# Substitutions in a minibinder against methylmalonyl-CoA epimerase

The target is methylmalonyl-CoA epimerase from Actinomycetes.

Target sequence: MFEGIDHVGYAVTDLDEAIRLHTEVLGWRLEHREVNAEQGVAEAMLVAGEGGPDRPRVQLLAPLTGDSPVGRFLARSGPGVQQVAYRVRDIEQVSTVLRARGLRLVHDRAVRGTGGSLVNFVHPRSTGGVLLEIVQPPGPPTGSGPS

Starting minibinder: NKYLDELLEYFKNKEEFKIFKEIFKELEEKYSDEFIDKLVKAFLEALKEVYDDDDDDDDFSFSIIEEIDEDGEENVYIYVDSKNNSKERFVKVK

Structure prediction before any mutation:
């Protein structure tokens, strides 16, 4: 059902400072940075080493507004791990199974995520307070790809 | 700036105006004036594609995306999504 951890999301107060720490001190490479006005968040995706489609990422999340989900997390808990994302091959199939097992998903159908992915979330009340993302990455290019 | 004034008209009376102002200030600190002009024009292009002229108070969401490709080149996009019309538009700034 799950293929592994896709990323761990960290809530931070200063996105640029966190990016500099990860890139300049910890040696991670910045892949992606986005400002999402609807969610009130600025985010960055980072990868260690040479990367690759299967390598887990670190996601950095900074609030643009205090009433955003990340802003509310920071107010309650301070900086820290805000979410964990599990990678799946077929998000709608997995979503059906999770609902049948009693979990409440945030969206009725998967929505667009970063880099052309499809995402959904398990409501924190279903997981004991942890925000769990379910992510189907876009199909990777392969050396033995379809004919 | 005539293009910036036009862009700001789309944000008139919208909650997203505060968010846009904060983002725009950060972008002005990071990028050249030439790039900012291109960004404003790209944002206007995206909004005109998704905005319904028949609805004076259409709602939209947006993202500003900075991506580092496999060659190490930075690509910047404006994404706009019309909540009322199910229309979306990516516009490449560079």
């Amino acid at each position: 059902m799950f293929e592994g951890i896709d990323h761990v999301g960290y809530a931070v107060t200063d996105l640029d400072e966190a990016i500099r720490l990860h890139t300049e001190v910890l040696g991670w490479r910045l892949e992606h940075r986005e400002v999402n006005a609807e969610q009130g968040v600025a985010e960055a995706m980072l990868v260690a080493g040479e990367g690759g489609p299967d390598r887990p990422r670190v996601q950095l999340l900074a609030p643009l507004t205090g009433d955003s989900p990340v802003g509310r997390f920071l107010a309650r808990s301070g900086p820290g791990v805000q979410q964990v994302a599990y990678r799946v091959r077929d998000i709608e199939q997995v979503s059906t199974v999770l609902r049948a097992r009693g979990l409440r998903l945030v969206h009725d159908r998967a929505v667009r995520g970063t880099g052309g992915s499809l995402v959904n979330f398990v409501h924190p009340r279903s997981t004991g307070g942890v925000l769990l993302e379910i992510v189907q990455p876009p199909g990777p290019p392969t050396g033995s790809g379809p004919s | 700036n005539k293009y910036l004034d036009e862009l700001l008209e789309y944000f008139k009376n919208k909650e997203e105006f505060k968010i846009f102002k904060e983002i725009f200030k950060e972008l002005e600190e990071k990028y050249s004036d030439e790039f900012i002009d291109k960004l404003v024009k790209a944002f206007l292009e995206a909004l005109k594609e998704v905005y319904d002229d028949d609805d004076d108070d259409d709602d939209f969401s947006f993202s500003i995306i900075e991506e580092i490709d496999e060659d190490g080149e930075e690509n910047v996009y404006i994404y706009v999504d019309s909540k009322n019309n199910s229309k979306e538009r990516f516009v490449k700034v560079k």

All structures and binding outcomes here are computed predictions, and none has been checked by experiment.

## F62G

The binder substitution F62G is predicted to weaken binding. In the starting design, the first parent, Phe62 sits on the first strand, forming a backbone hydrogen bond with target Ala37 and resting against it. The mutant cannot be placed reliably on the target and is dropped. Glycine probably costs both the ring's packing and some stiffness in the strand.

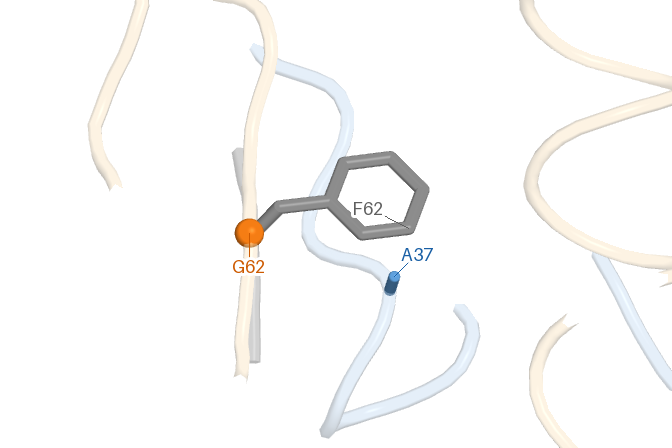
F62G, overlaid on the parent's pose near target Ala37, with the old side chain gray, the new one orange and target residues blue. In every panel, a dashed line is a polar contact in that particular model; some don't hold up in repeat predictions, and the text doesn't count them.

## I19T

Predicted binding is weaker with I19T, in the binder's second helix. Ile19 nestles against target Ala37, Leu64 and Thr65, whereas the mutant has no dependable bound arrangement. Smaller and more polar, threonine likely covers this largely nonpolar patch less well. The parent keeps Ile19.

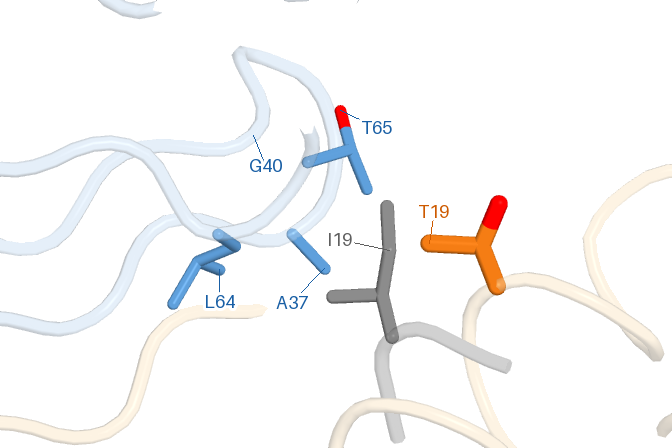
I19T with target Ala37, Gly40, Leu64 and Thr65.

## I23G

I23G, a turn further along the helix, is expected to help. Ile23 lies against target Val35 and Leu64, while Gly23 only grazes Val35. In exchange, binder Glu26 gains a salt bridge to target Arg33, though it also nears the like-charged target Asp16, and binder Lys30 no longer sits close to Arg33. Removing bulk may let the helix settle more favorably. This mutant becomes the parent.

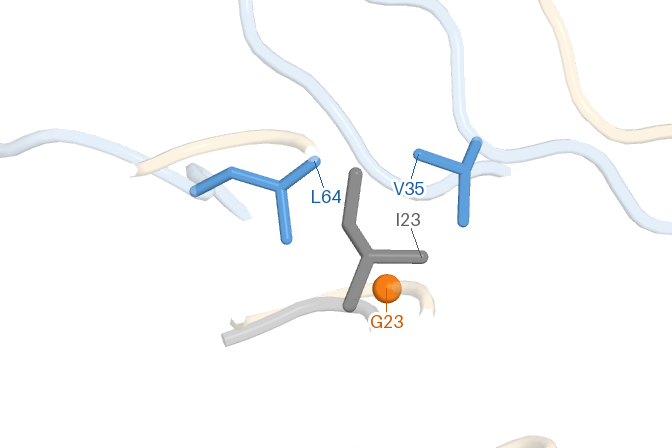
I23G beside target Val35 and Leu64.

## K30R

On the same helix, K30R is predicted to strengthen binding. Lys30 has no consistent target contact in the parent, but Arg30 rests against target Arg33 despite their shared charge. The flat guanidinium groups of arginines can stack, which may outweigh the repulsion. Binder Glu29 also comes near target Asp16. The substitution is carried forward.

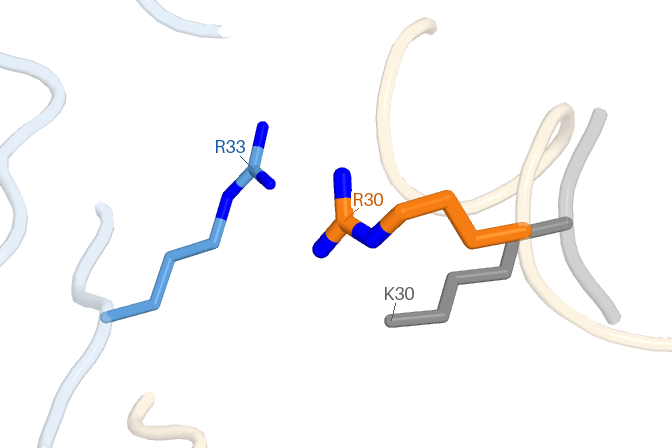
K30R next to target Arg33.

## S61N, F62E and K83R

Together, S61N, F62E and K83R are predicted to diminish binding greatly. In the parent, Ser61 hydrogen-bonds to the side chain and backbone of target Glu38, Phe62 pairs with target Ala37, and the loop residue Lys83 forms a salt bridge with Glu38. The mutant yields no trustworthy complex and is discarded. Replacing a ring with an acid near Glu38 is a plausible cause, but this mutant cannot separate the three effects.

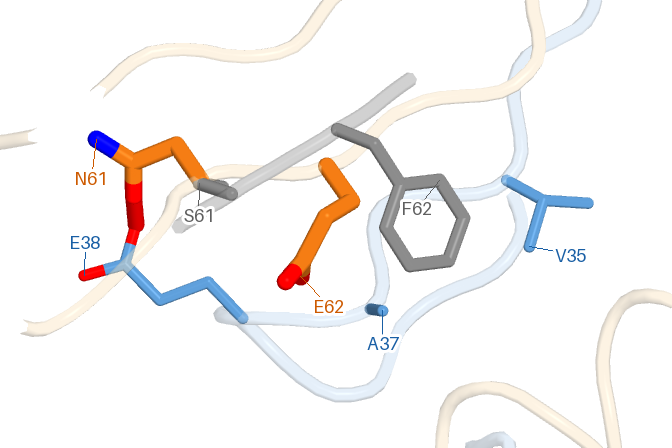
F62E and S61N with target Val35, Ala37 and Glu38.

## E66G

E66G, in the first strand, leaves predicted binding about the same. Gly66 keeps the backbone hydrogen bond to target Arg33 but gives up the packing against it. Binder Glu26, Leu27 and Ile68 gain contact with target Ala42, Val35 and Glu31, respectively, while Ile19 leaves target Leu64 and Ser61 loses its hydrogen bonds to target Glu38. These shifts may offset one another, and the parent stays.

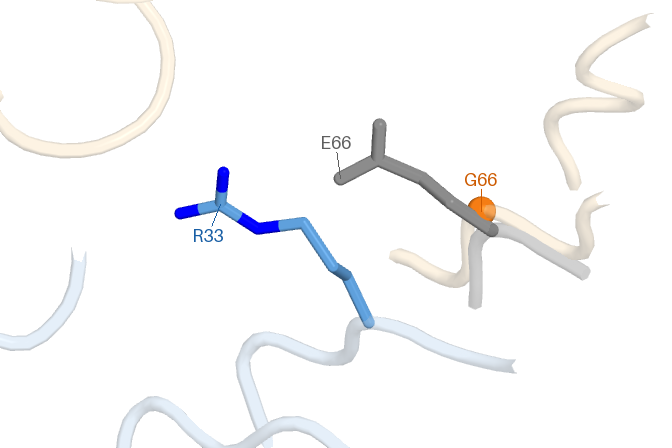
E66G alongside target Arg33.

## E70Q

The loop substitution E70Q is expected to make little difference. Binder Glu70 has no lasting partner on the target. Gln70 hydrogen-bonds to the backbone of target Glu50, while binder Ile19 loses contact with target Leu64. A hydrogen bond from a loop may gain little over one to water. The mutant is not kept.

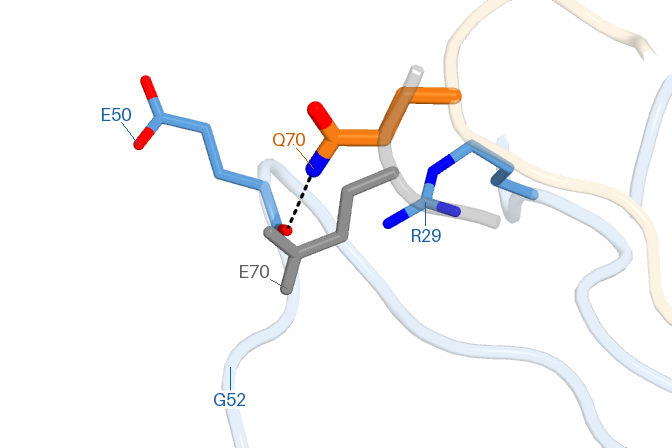
E70Q near target Arg29, Glu50 and Gly52.

## E66K

With E66K, predicted binding is far weaker. Binder Glu66 pairs with the backbone of target Arg33 and lies along that residue, but the mutant finds no reliable position and is rejected. Since glycine is tolerated here, the likely problem is the added positive charge near target Arg33 and binder Arg30, more than the loss of glutamate.

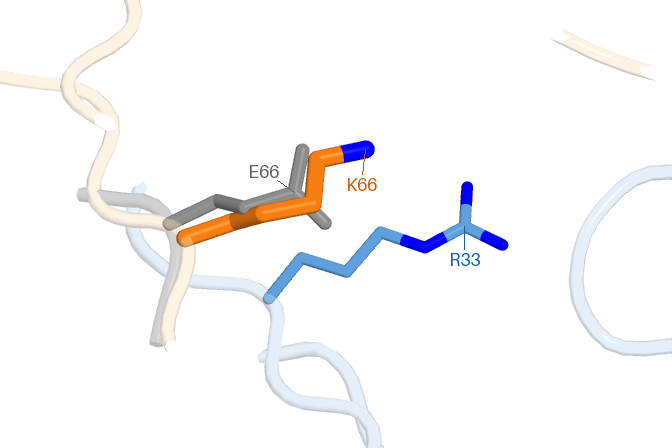
E66K beside target Arg33.

## E67L

E67L has essentially no effect on predicted binding. At this strand position, glutamate and leucine both merely brush target Glu31 and His32, so a hydrophobic side chain probably has little to bury. Binder Ile19 loses target Leu64, and Ser61 its hydrogen bonds to target Glu38, at no evident cost. The parent is retained.

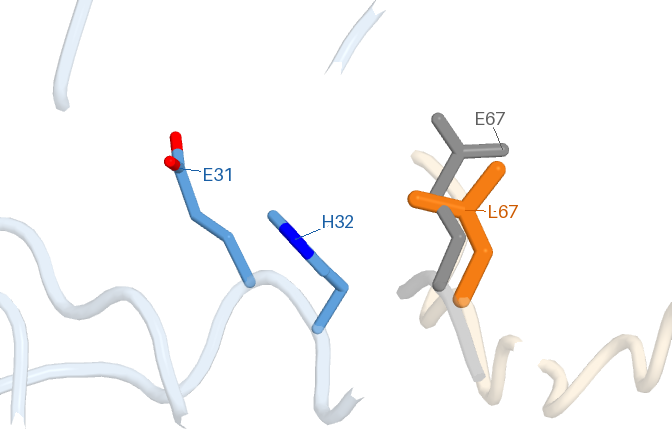
E67L with target Glu31 and His32.

## E70D

Predicted binding holds steady with E70D. Neither acid engages the target consistently from this binder loop, so shortening the side chain appears to disturb nothing. Glu70 stays.

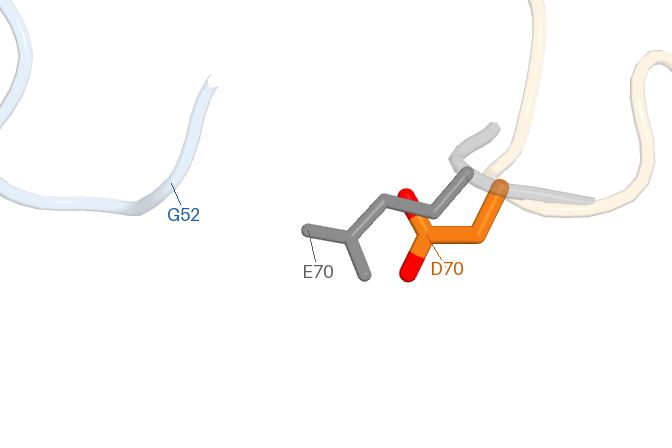
E70D near target Gly52.

## E26L

E26L, in the second helix, is predicted to boost binding. Glu26 forms a salt bridge with target Arg33 but sits near the negative target Asp16. Leu26 only skims target Asp16, Ala42 and Leu64, and binder Glu66 takes over the bridge to Arg33. With so little new packing, the gain probably comes from relieving repulsion while Arg33 still has an acidic partner. This mutant is the new parent.

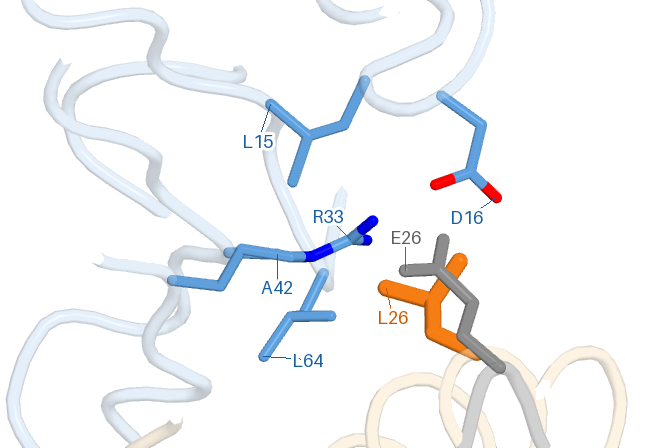
E26L among target Leu15, Asp16, Arg33, Ala42 and Leu64.

## R30K

The reversion R30K is expected to hurt considerably. Binder Lys30 remains close to the positive charge of target Arg33 but lacks the packing that Arg30 provides. Lysine seems to incur the repulsion without the compensating stacking, and the parent keeps arginine.

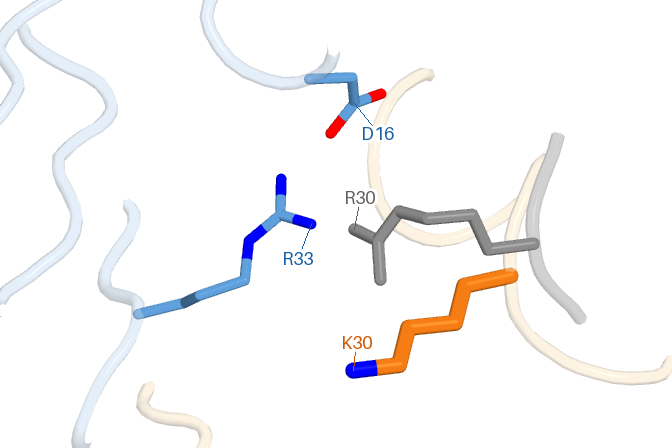
R30K with target Asp16 and Arg33.

## K83R

On its own, K83R is predicted to be neutral for binding. Either residue forms a salt bridge from the binder loop to target Glu38, and Lys83 is retained. Although the parent has since changed, this suggests that the triple mutant's loss comes from S61N, F62E or both.

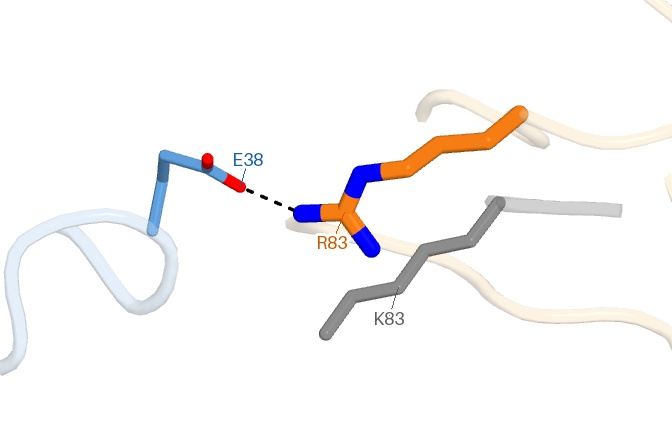
K83R next to target Glu38.

## E67D

E67D leaves predicted binding much as it is and is not adopted. Binder Asp67, like glutamate and leucine, makes only glancing contact with target Glu31 and His32, consistent with a minor role for this side chain.

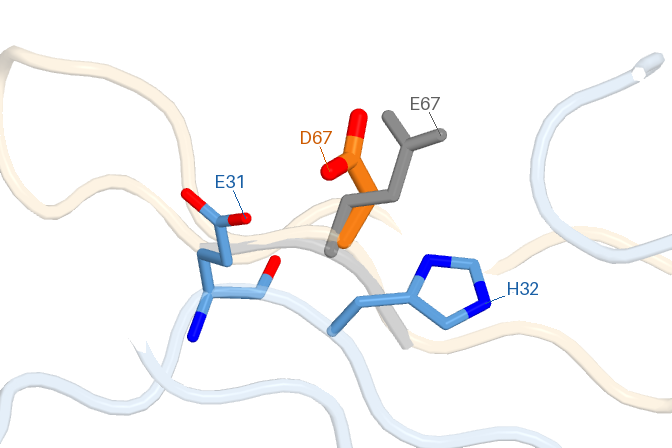
E67D beside target Glu31 and His32.

## R30M

R30M is predicted to weaken binding sharply. Methionine removes the like charge beside target Arg33 but hardly reaches that residue, so binder Arg30 stays. Neither lysine's charge nor methionine's long neutral chain replaces arginine, which supports the idea that the guanidinium group itself matters.

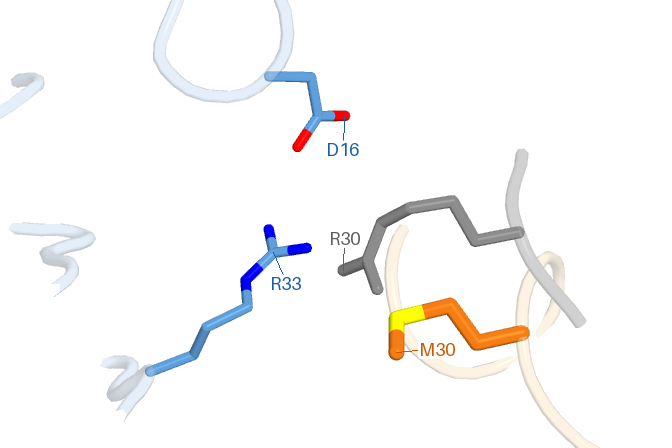
R30M near target Asp16 and Arg33.

## I65M, E70K and D81S

Predicted binding is stronger when I65M, E70K and D81S are combined, and all three enter the parent. On the first strand, Ile65 contacts target Glu34, whereas Met65 reaches target His32 as well. Binder positions 70, in a loop, and 81, in the second strand, have no stable target contact before or after. Binder Lys18 and Ile68 gain packing with target Thr65 and Glu31, respectively, and Lys83 loses its bridge to target Glu38. Met65 offers the most direct explanation, but its contribution is not isolated.

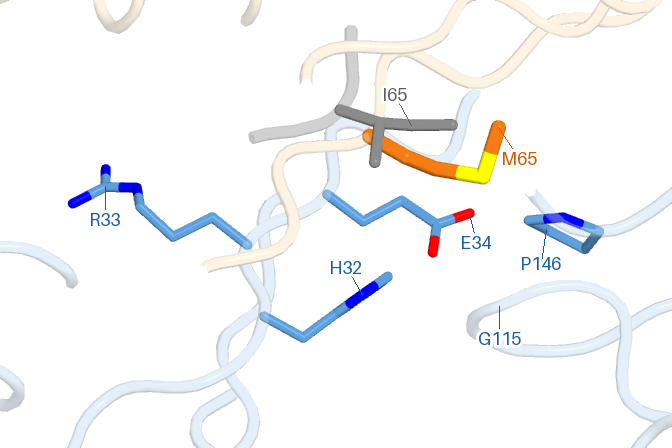
I65M with target His32, Arg33, Glu34, Gly115 and Pro146.

## S61A

S61A is expected to hurt. Without the hydroxyl, binder Ala61 cannot make serine's hydrogen bond to target Glu38 and scarcely meets it, and binder Lys18 loses contact with target Thr65. E66G and E67L shed this hydrogen bond without penalty, so it may matter more now that Lys83 no longer holds Glu38. Ser61 is kept.

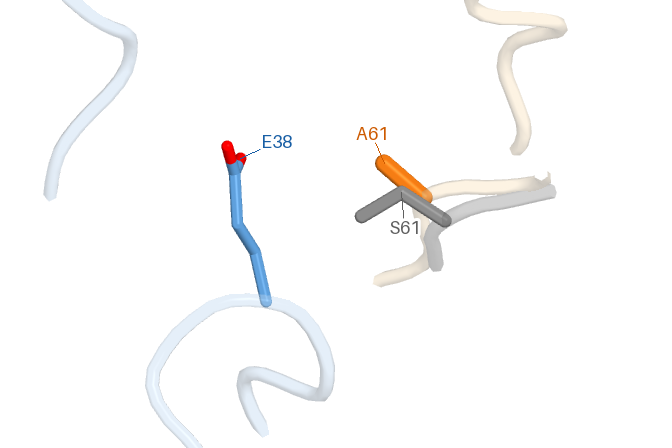
S61A alongside target Glu38.

## I19T in the updated parent

In this background, I19T is again predicted to diminish binding and is set aside. Binder Ile19 sits against target Ala37 and Thr65, while Thr19 trades these for target Leu64. The patch appears to prefer the larger, nonpolar side chain in both parents.

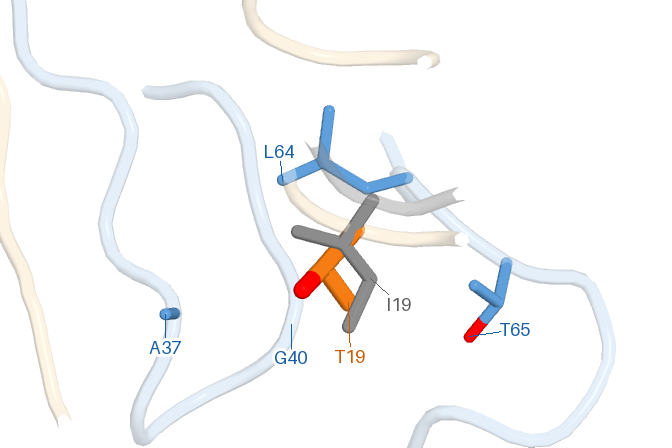
I19T among target Ala37, Gly40, Leu64 and Thr65.

## The design with I23G, E26L, K30R, I65M, E70K and D81S

The best design carries these six substitutions, and its predicted binding is far stronger than that of the starting design, with a confidently modelled interface.

Final sequence: NKYLDELLEYFKNKEEFKIFKEGFKLLEERYSDEFIDKLVKAFLEALKEVYDDDDDDDDFSFSIMEEIDKDGEENVYIYVSSKNNSKERFVKVK

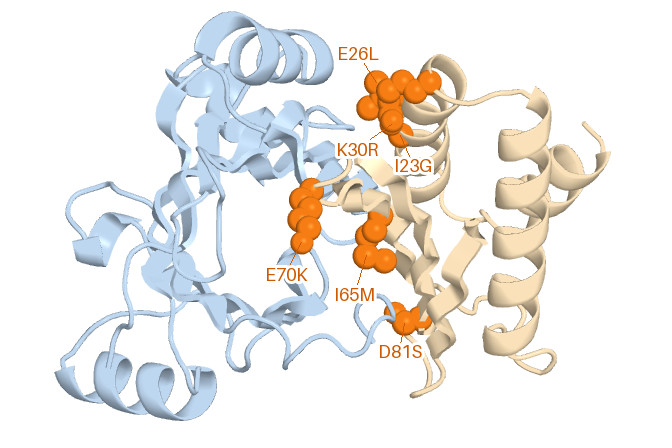
The whole final complex, with the target pale blue, the binder pale orange and side chains that differ from the start as orange spheres.

## What the predictions favor

The predictions favor a binder strand that pairs with the target's backbone, with Phe62, Ile64, Glu66 and Ile68 hydrogen-bonded to target Ala37, Val35, Arg33 and Glu31, respectively. Along it, they favor a hydroxyl at position 61 for target Glu38 and a large nonpolar side chain at 62 for Ala37. Methionine at 65 fits against target His32 and Glu34, though its support comes only from a combined mutant.

On the binder's second helix, they favor isoleucine at 19, glycine over isoleucine at 23, and uncharged leucine at 26 near target Asp16. Target Arg33 is best served by arginine at binder position 30, with Glu66 supplying a salt bridge. Binder positions 67 and 70 tolerate the changes tried, and 83 accepts lysine or arginine. The changes to avoid are a small polar residue at 19, lysine or methionine at 30, loss of the hydroxyl at 61 or the ring at 62, and a positive charge at 66.